# A nanobody against a multiubiquitin domain

The surface covered by the starting nanobody ran from a proline-containing loop, along an exposed strand, to a helix bearing histidine and leucine. It belonged to a multiubiquitin domain-containing protein from Actinomycetota.

Target: MENEKPGKGNDKPGSPGGGNGPKPVTIFVNTIAHQVAKDDISYEDVVHLAYPEGHGGQNPGYTVLYERANGNKAGSLGPGQSVKAKDGMIFDVTPTNLS

Starting nanobody: QVQLVESGGGLVQAGGSLRLSCAASGRTSIILITGWFRQAPGKEREFVAAINLADGNTYYADSVKGRFTISRDNAKNTVYLQMNSLKPEDTAVYYCAAKVYISTTTPSPNPYYYWGQGTQVTVSS

Co-folded model of the target and the binder:
């Protein structure tokens, strides 16, 4: 008989200063979809998404290529670099140790 | 990249209340979800509550529903856990944690990648 509803969060519609929260977009990393904030995404973030358990050991470097950035541009990321995440961006991450 | 600092822990009698804070710094705009976890001695860390920072939706473990409330102040980059009607079984180190991505195709839960150092909550009978 008890009617228990899970509470909504404490945020109220129309509160002043609203809209500071993240805006999620979908990106693809090695064909796997992820939601990330519409903000800069770094080489390190993308590598972590591609290889969450295989980070740093025998393969310390990765080639990170992207396409469908702003203006439908393509490019690459190296360590310490970032690019603005855009809905539908595609990342290709491969280890660079070619021996 | 992201640092999380908990505050507000302490000693409180059963039936009492505490409010925990999780202040984020660094690249806070990338945080999608902030959650609270707790770990009592000899037990595994367990989920307590989480809030989605984009849509404001909240999630609670059954053991805390109706007693705890998670909330956020996005302008201050801070998430709160209001803990009411505290019980001795709520005694634990409380950690805040953040997710910066959500994978829709992963068969396992998406991990929280950033963690605070923890704040002790002790509820005496």
């Amino acid at each position: 008989m008890e009617n228990e509803k899970p509470g909504k969060g404490n945020d109220k519609p129309g509160s002043p200063g609203g809209g500071n929260g993240p805006k999620p977009v979908t990106i693809f990393v090695n064909t796997i979809a992820h939601q990330v904030a519409k903000d800069d995404i770094s080489y390190e973030d993308v590598v972590h998404l591609a290889y969450p358990e295989g980070h740093g050991g025998q393969n310390p470097g990765y080639t990170v290529l992207y396409e469908r950035a702003n203006g439908n541009k393509a490019g690459s990321l190296g360590p310490g670099q970032s690019v603005k995440a855009k809905d539908g961006m595609i990342f290709d991450v491969t280890p660079t140790n070619l021996s | 990249q992201v640092q999380l600092v908990e505050s507000g822990g302490g000693l409180v009698q059963a039936g009492g209340s505490l409010r925990l804070s999780c202040a984020a710094s660094g690249r806070t705009s990338i945080i999608l979800i902030t959650g609270w976890f707790r770990q009592a001695p000899g037990k595994e860390r367990e989920f307590v509550a989480a809030i989605n920072l984009a849509d404001g939706n909240t999630y609670y473990a059954d053991s805390v529903k109706g007693r705890f409330t998670i909330s956020r102040d996005n302008a201050k980059n801070t998430v709160y856990l209001q803990m009411n009607s505290l019980k001795p079984e709520d005694t634990a180190v409380y950690y805040c944690a953040a997710k910066v991505y959500i994978s829709t195709t992963t068969p396992s839960p998406n991990p929280y990648y950033y963690w605070g150092q923890g704040t002790q909550v002790t509820v005496s009978s």

All structures and binding outcomes here were computed predictions, not measurements. Numbering runs sequentially along each chain, without an antibody scheme. Each design was made from, and compared with, the best design so far.

## The helix and the strand

The first design, V100M/Y113T, changed CDR3, where V100 grazed the target's strand and Y113 hydrogen-bonded to and packed against its helical H48. The variant's predicted engagement with the target faded. In a shifted pose, M100 reached the target's D45 while T113 scarcely met H48, and neither substitution could be blamed alone.

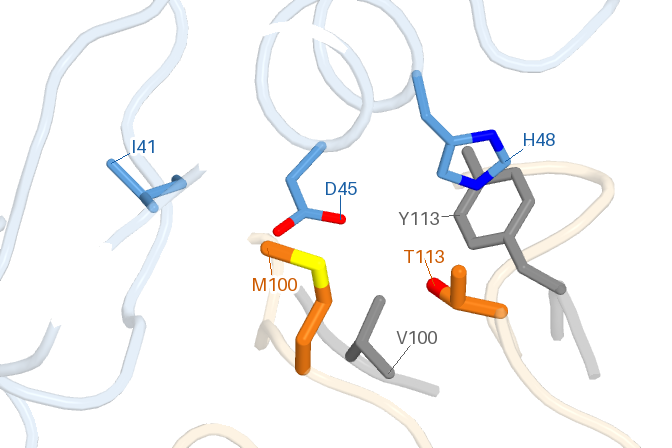
V100M/Y113T near target I41, D45 and H48, with old side chains gray, new ones orange and target residues blue. Only one of the repeated predictions is pictured each time, with dashes for its possible hydrogen bonds; only those that persist from model to model count as bonds in the text.

S29Y/I102L/S103H altered a CDR1 serine hydrogen-bonded to the target's D39, a CDR3 isoleucine paired backbone to backbone with its Q35, and a serine skimming its A33 and H34. The predicted verdict on binding was much worse. No reliable pose emerged, perhaps because rings crowded sites that had held small serines.

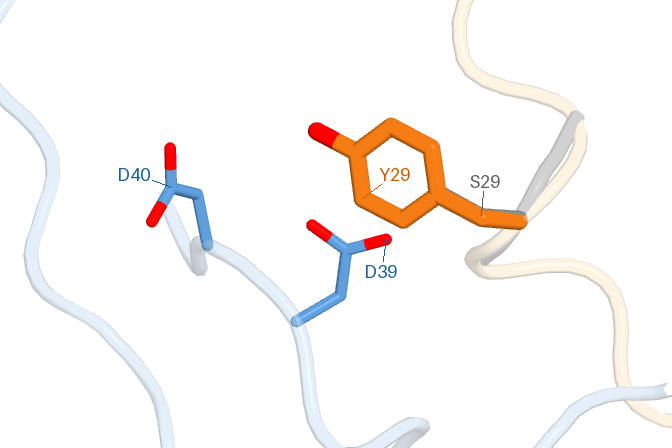
S29Y laid onto the earlier pose, near target D39 and D40.

## The proline loop and the strand

L32G/L53F replaced two leucines: L32 in CDR1 lay against the target's P22, Q35, V36 and A37, and L53 in CDR2 against P22. With both changes, the nanobody was expected to bind far worse. It could not be placed with confidence. Glycine probably emptied a nonpolar contact, though the phenylalanine may have contributed.

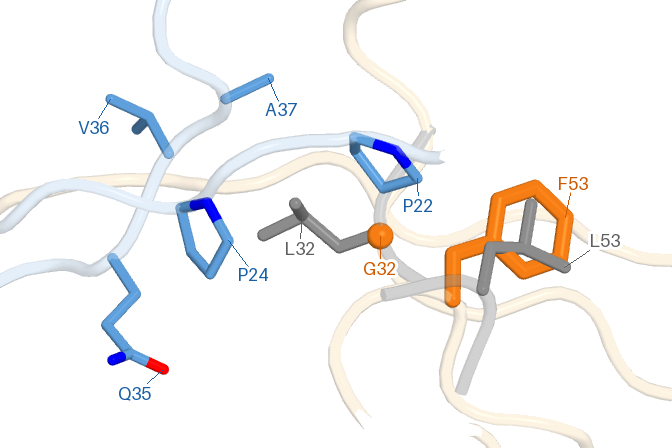
L32G/L53F laid onto the earlier pose, near target P22, P24, Q35, V36 and A37.

T105L changed a CDR3 threonine that only brushed the target's I32 and A33. The modelled interface bound about the same. The pose moved, with L105 resting on the target's I32 and framework F47 on its E4, but these apparently peripheral contacts brought no clear benefit. The starting design stayed.

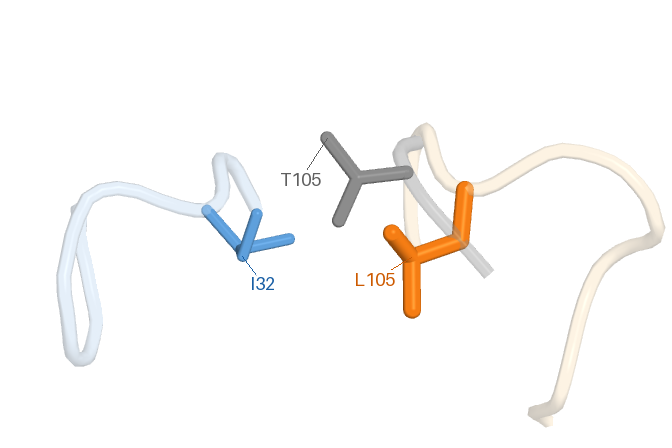
T105L near target I32, with the old binder laid onto the new pose.

I102Q changed only the residue whose backbone paired with the target's Q35. Predicted engagement fell sharply. No dependable pose remained. Glutamine can make the same backbone bond, so isoleucine's nonpolar, beta-branched side chain probably helped seat this stretch of CDR3 against the strand.

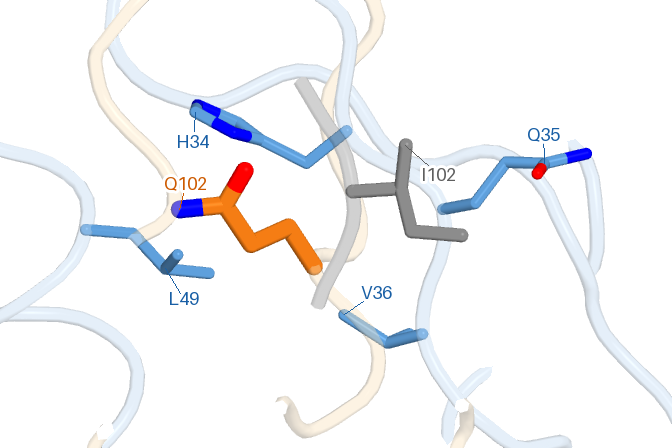
I102Q laid onto the earlier pose, near target H34, Q35, V36 and L49.

S103T/Y113L revisited the serine beside the target's A33 and H34 and the tyrosine bonded to its H48. The computed verdict was improved binding, and both substitutions were carried forward. The pose shifted: T103 hydrogen-bonded to and packed against the target's H34, T105 settled on its A33, and L113 hardly reached H48. Threonine's added methyl may have helped at the strand, and the tyrosine's bond appeared dispensable.

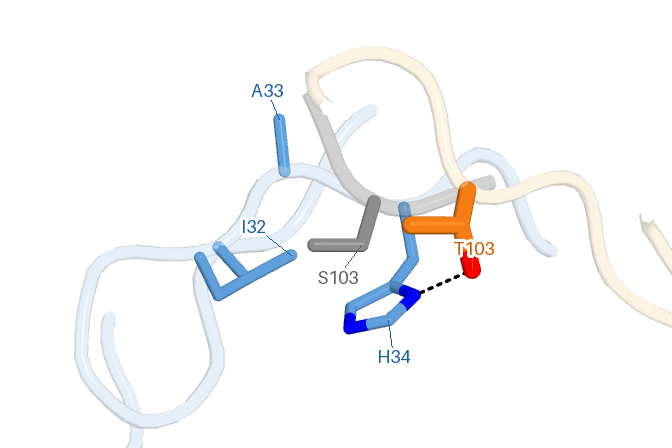
S103T near target I32, A33 and H34.

## CDR3 and the rim of the site

N110S shortened a CDR3 residue with no lasting target contact. With this substitution, the nanobody was predicted to bind better, and it was kept. S110 made no lasting contact either, so the contacts did not explain the gain.

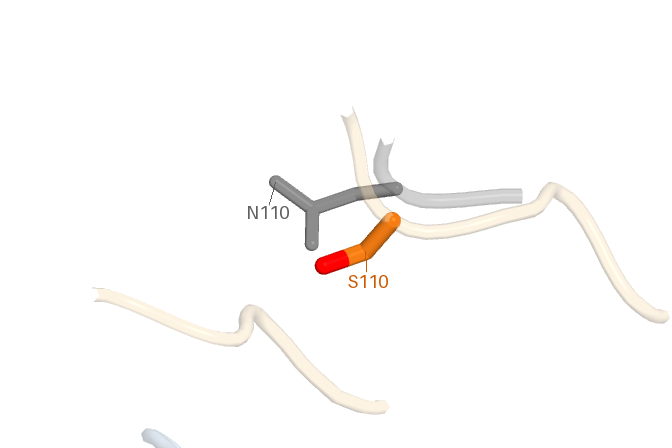
N110S, with no target residue close enough to be drawn.

L32I/N57S/Y101T changed the leucine spanning the target's proline loop and strand, a CDR2 asparagine without steady contacts, and a CDR3 tyrosine that hydrogen-bonded to the target's H48 and packed against H48 and L49. The modelled interface bound better, making this the best design so far.

In the shifted pose, the binder's I32 covered the target's P22, P24 and V36, while S57 stayed uninvolved. T101 hydrogen-bonded to the target's H34 and packed against H34 and L49, as T103 lost H34 and T104 lost a backbone bond to A33. The binder's I30 gained the target's I41, and V100 gained its D45 and L49. A smaller residue 101 may have let the surfaces settle closer, but no substitution was tested alone.

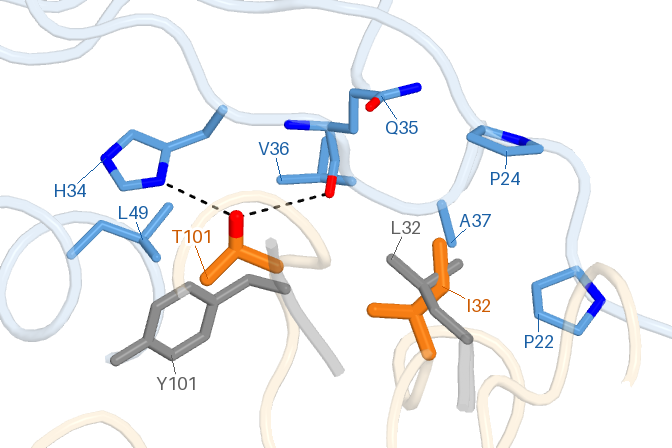
L32I/Y101T near target P22, P24, H34, Q35, V36, A37 and L49.

P109E replaced a CDR3 proline that had no persistent target contact. The variant's predicted engagement dropped steeply. It had no trustworthy pose. Proline may have held the loop in shape, or glutamate may have been repelled by the acidic surface.

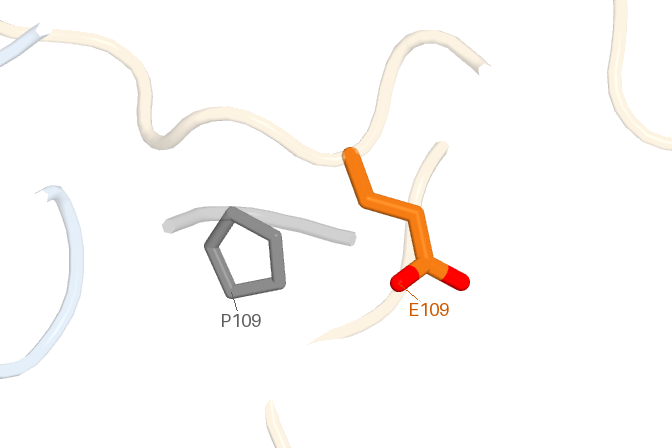
P109E laid onto the earlier pose, with no target residue close enough to be drawn.

## Along the acidic helix

Y114L replaced a CDR3 tyrosine hydrogen-bonded to the target's D45. The computed verdict was far weaker binding. The complex lacked a reliable pose, plausibly because leucine offered neither the ring's reach nor a hydroxyl for the carboxylate.

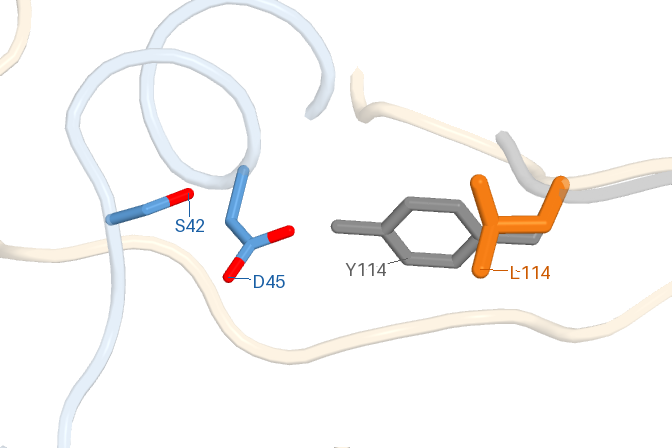
Y114L laid onto the earlier pose, near target S42 and D45.

L53F/S110K changed the leucine on the target's P22 and the serine that by then hydrogen-bonded to its E53 and, through the backbone, to its H48. With this pair, the nanobody was expected to bind worse. K110 kept the H48 bond and still lay against E53, but lost that hydrogen bond despite the opposite charges. F53 stayed on P22, yet in the shifted pose the binder's I32 left P24 and A54 left P22. Either larger side chain could have disturbed the fit.

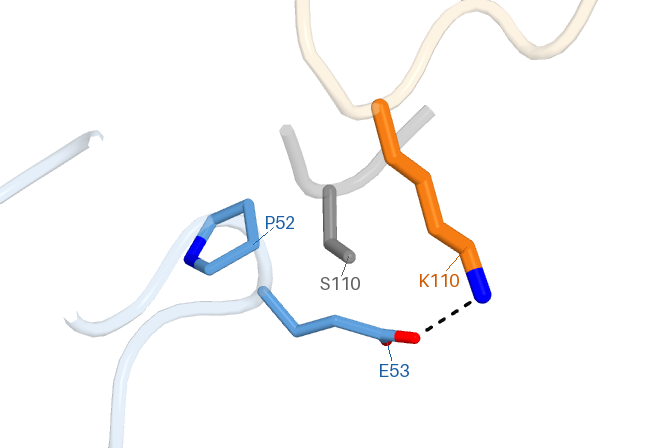
S110K near target P52 and E53.

V100I enlarged the valine resting on the target's D45 and L49. The modelled interface bound far worse. I100 kept both partners, but the binder's I30 lost the target's D39 and I41, and S110 lost its backbone bond to H48. One extra carbon apparently wedged a snug interface apart, consistent with the earlier methionine design.

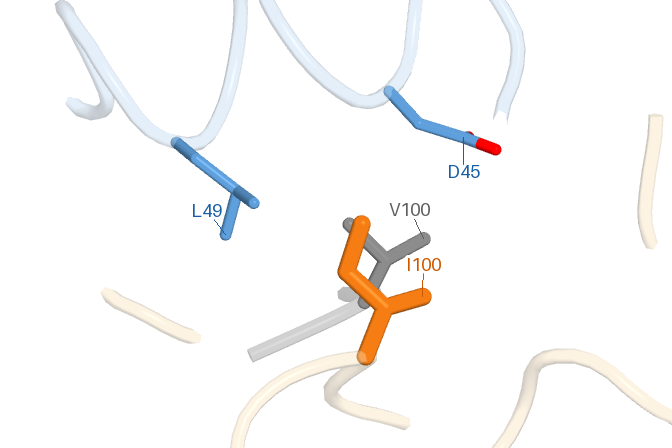
V100I near target D45 and L49.

P111Y replaced a CDR3 proline whose backbone hydrogen-bonded to the target's H48. Predicted engagement intensified, and the substitution was retained. The pose shifted and Y111 packed against the target's P52, while the H48 bond and the binder's I30 contact with D39 disappeared. Aromatic rings sit well against proline, which may have outweighed those losses.

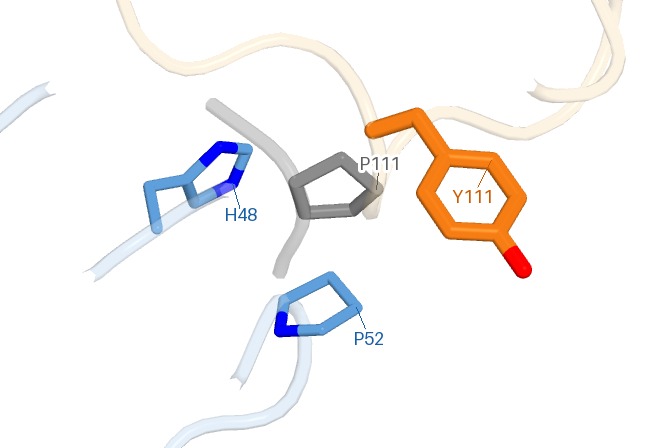
P111Y near target H48 and P52.

## Across the binding face

T103K/S110Y/Y112L altered three CDR3 residues: T103 hydrogen-bonded to the backbone of the target's Q35, S110 to its H48 and E53, and Y112 grazed H48. The predicted verdict on binding was much worse. No convincing pose was found, possibly because bulky side chains had replaced two small hydroxyl-bearing ones.

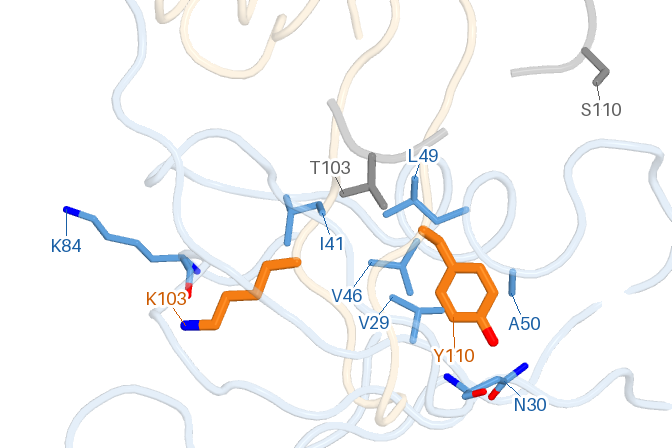
T103K/S110Y laid onto the earlier pose, near target residues including V29, N30, L49 and A50.

I31E/S57T/Y114W changed a CDR1 isoleucine skimming the target's P22, the uninvolved CDR2 serine, and the tyrosine bonded to the target's D45. So altered, the nanobody was expected to bind far worse. Its placement became uncertain. Tryptophan, like leucine, lacked the hydroxyl, though a new charge beside the prolines could also have hurt.

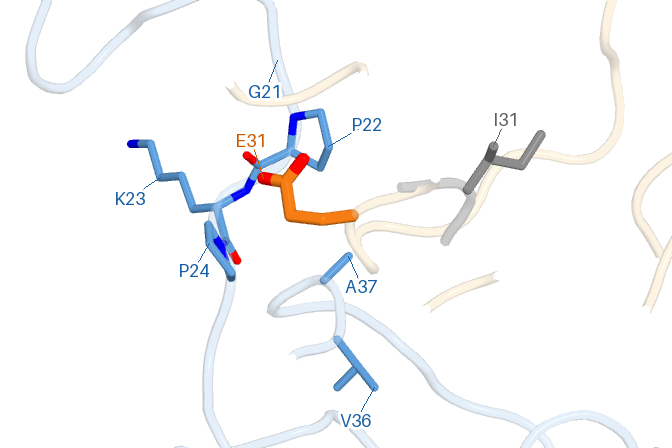
I31E laid onto the earlier pose, near target P22, P24, V36 and A37.

I32W/L53N/L113P replaced the binder's isoleucine on the target's P22, P24 and V36, its leucine on P22, and the leucine now resting on H48. The modelled interface bound much worse. W32 additionally reached the target's K23 and A37, P113 stayed on H48, and T103 regained H34, but N53 scarcely touched P22. The binder also lost R27's salt bridge to D45, I30's contact with I41 and A54's with P24. Tryptophan's bulk or asparagine's polarity may have spoiled the fit.

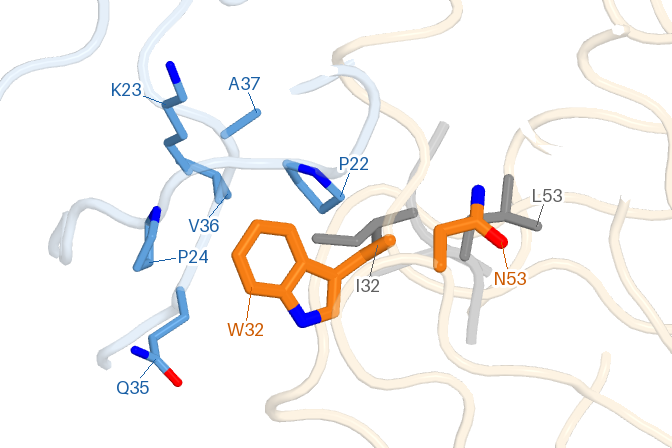
I32W/L53N near target P22, K23, P24, Q35, V36 and A37.

## The whole interface

The best design overall carried L32I/N57S/Y101T/S103T/N110S/P111Y/Y113L. It had a confidently modelled interface and was predicted to bind far better than the start.

Final nanobody: QVQLVESGGGLVQAGGSLRLSCAASGRTSIIIITGWFRQAPGKEREFVAAINLADGSTYYADSVKGRFTISRDNAKNTVYLQMNSLKPEDTAVYYCAAKVTITTTTPSPSYYLYWGQGTQVTVSS

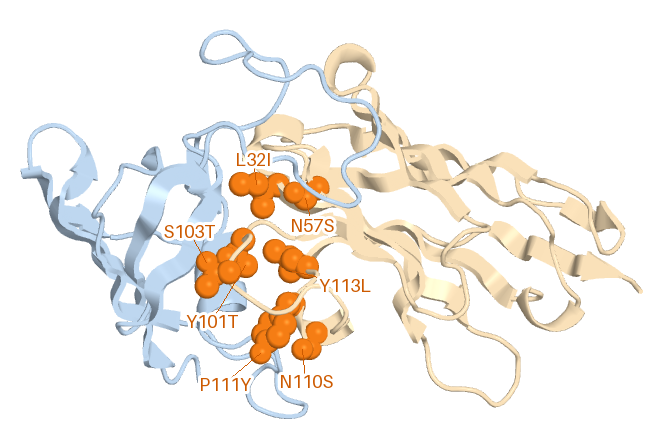
The final complex, with the target pale blue, the binder pale orange and substituted side chains as orange spheres.

The predictions favored compact nonpolar side chains over the target's P22, P24 and V36, supplied by the binder's I32, L53 and A54. Along the target's H34 and Q35, they favored I102 between hydrogen-bonding threonines at 101 and 103. At the helix and the loop beyond, they favored a snug V100 against D45 and L49, a small S110 beside H48 and E53, and aromatic Y111 on P52. The binder's R27, S29 and Y114 supplied polar partners for the acidic D39 and D45.

The predictions disfavored enlarging V100, putting glutamine at 102, exchanging Y114 for leucine, and replacing P109 with glutamate, although that proline made no steady contact. Glycine or tryptophan at binder position 32 also fared poorly, though only in combinations. Overall, they favored close fit over added bulk.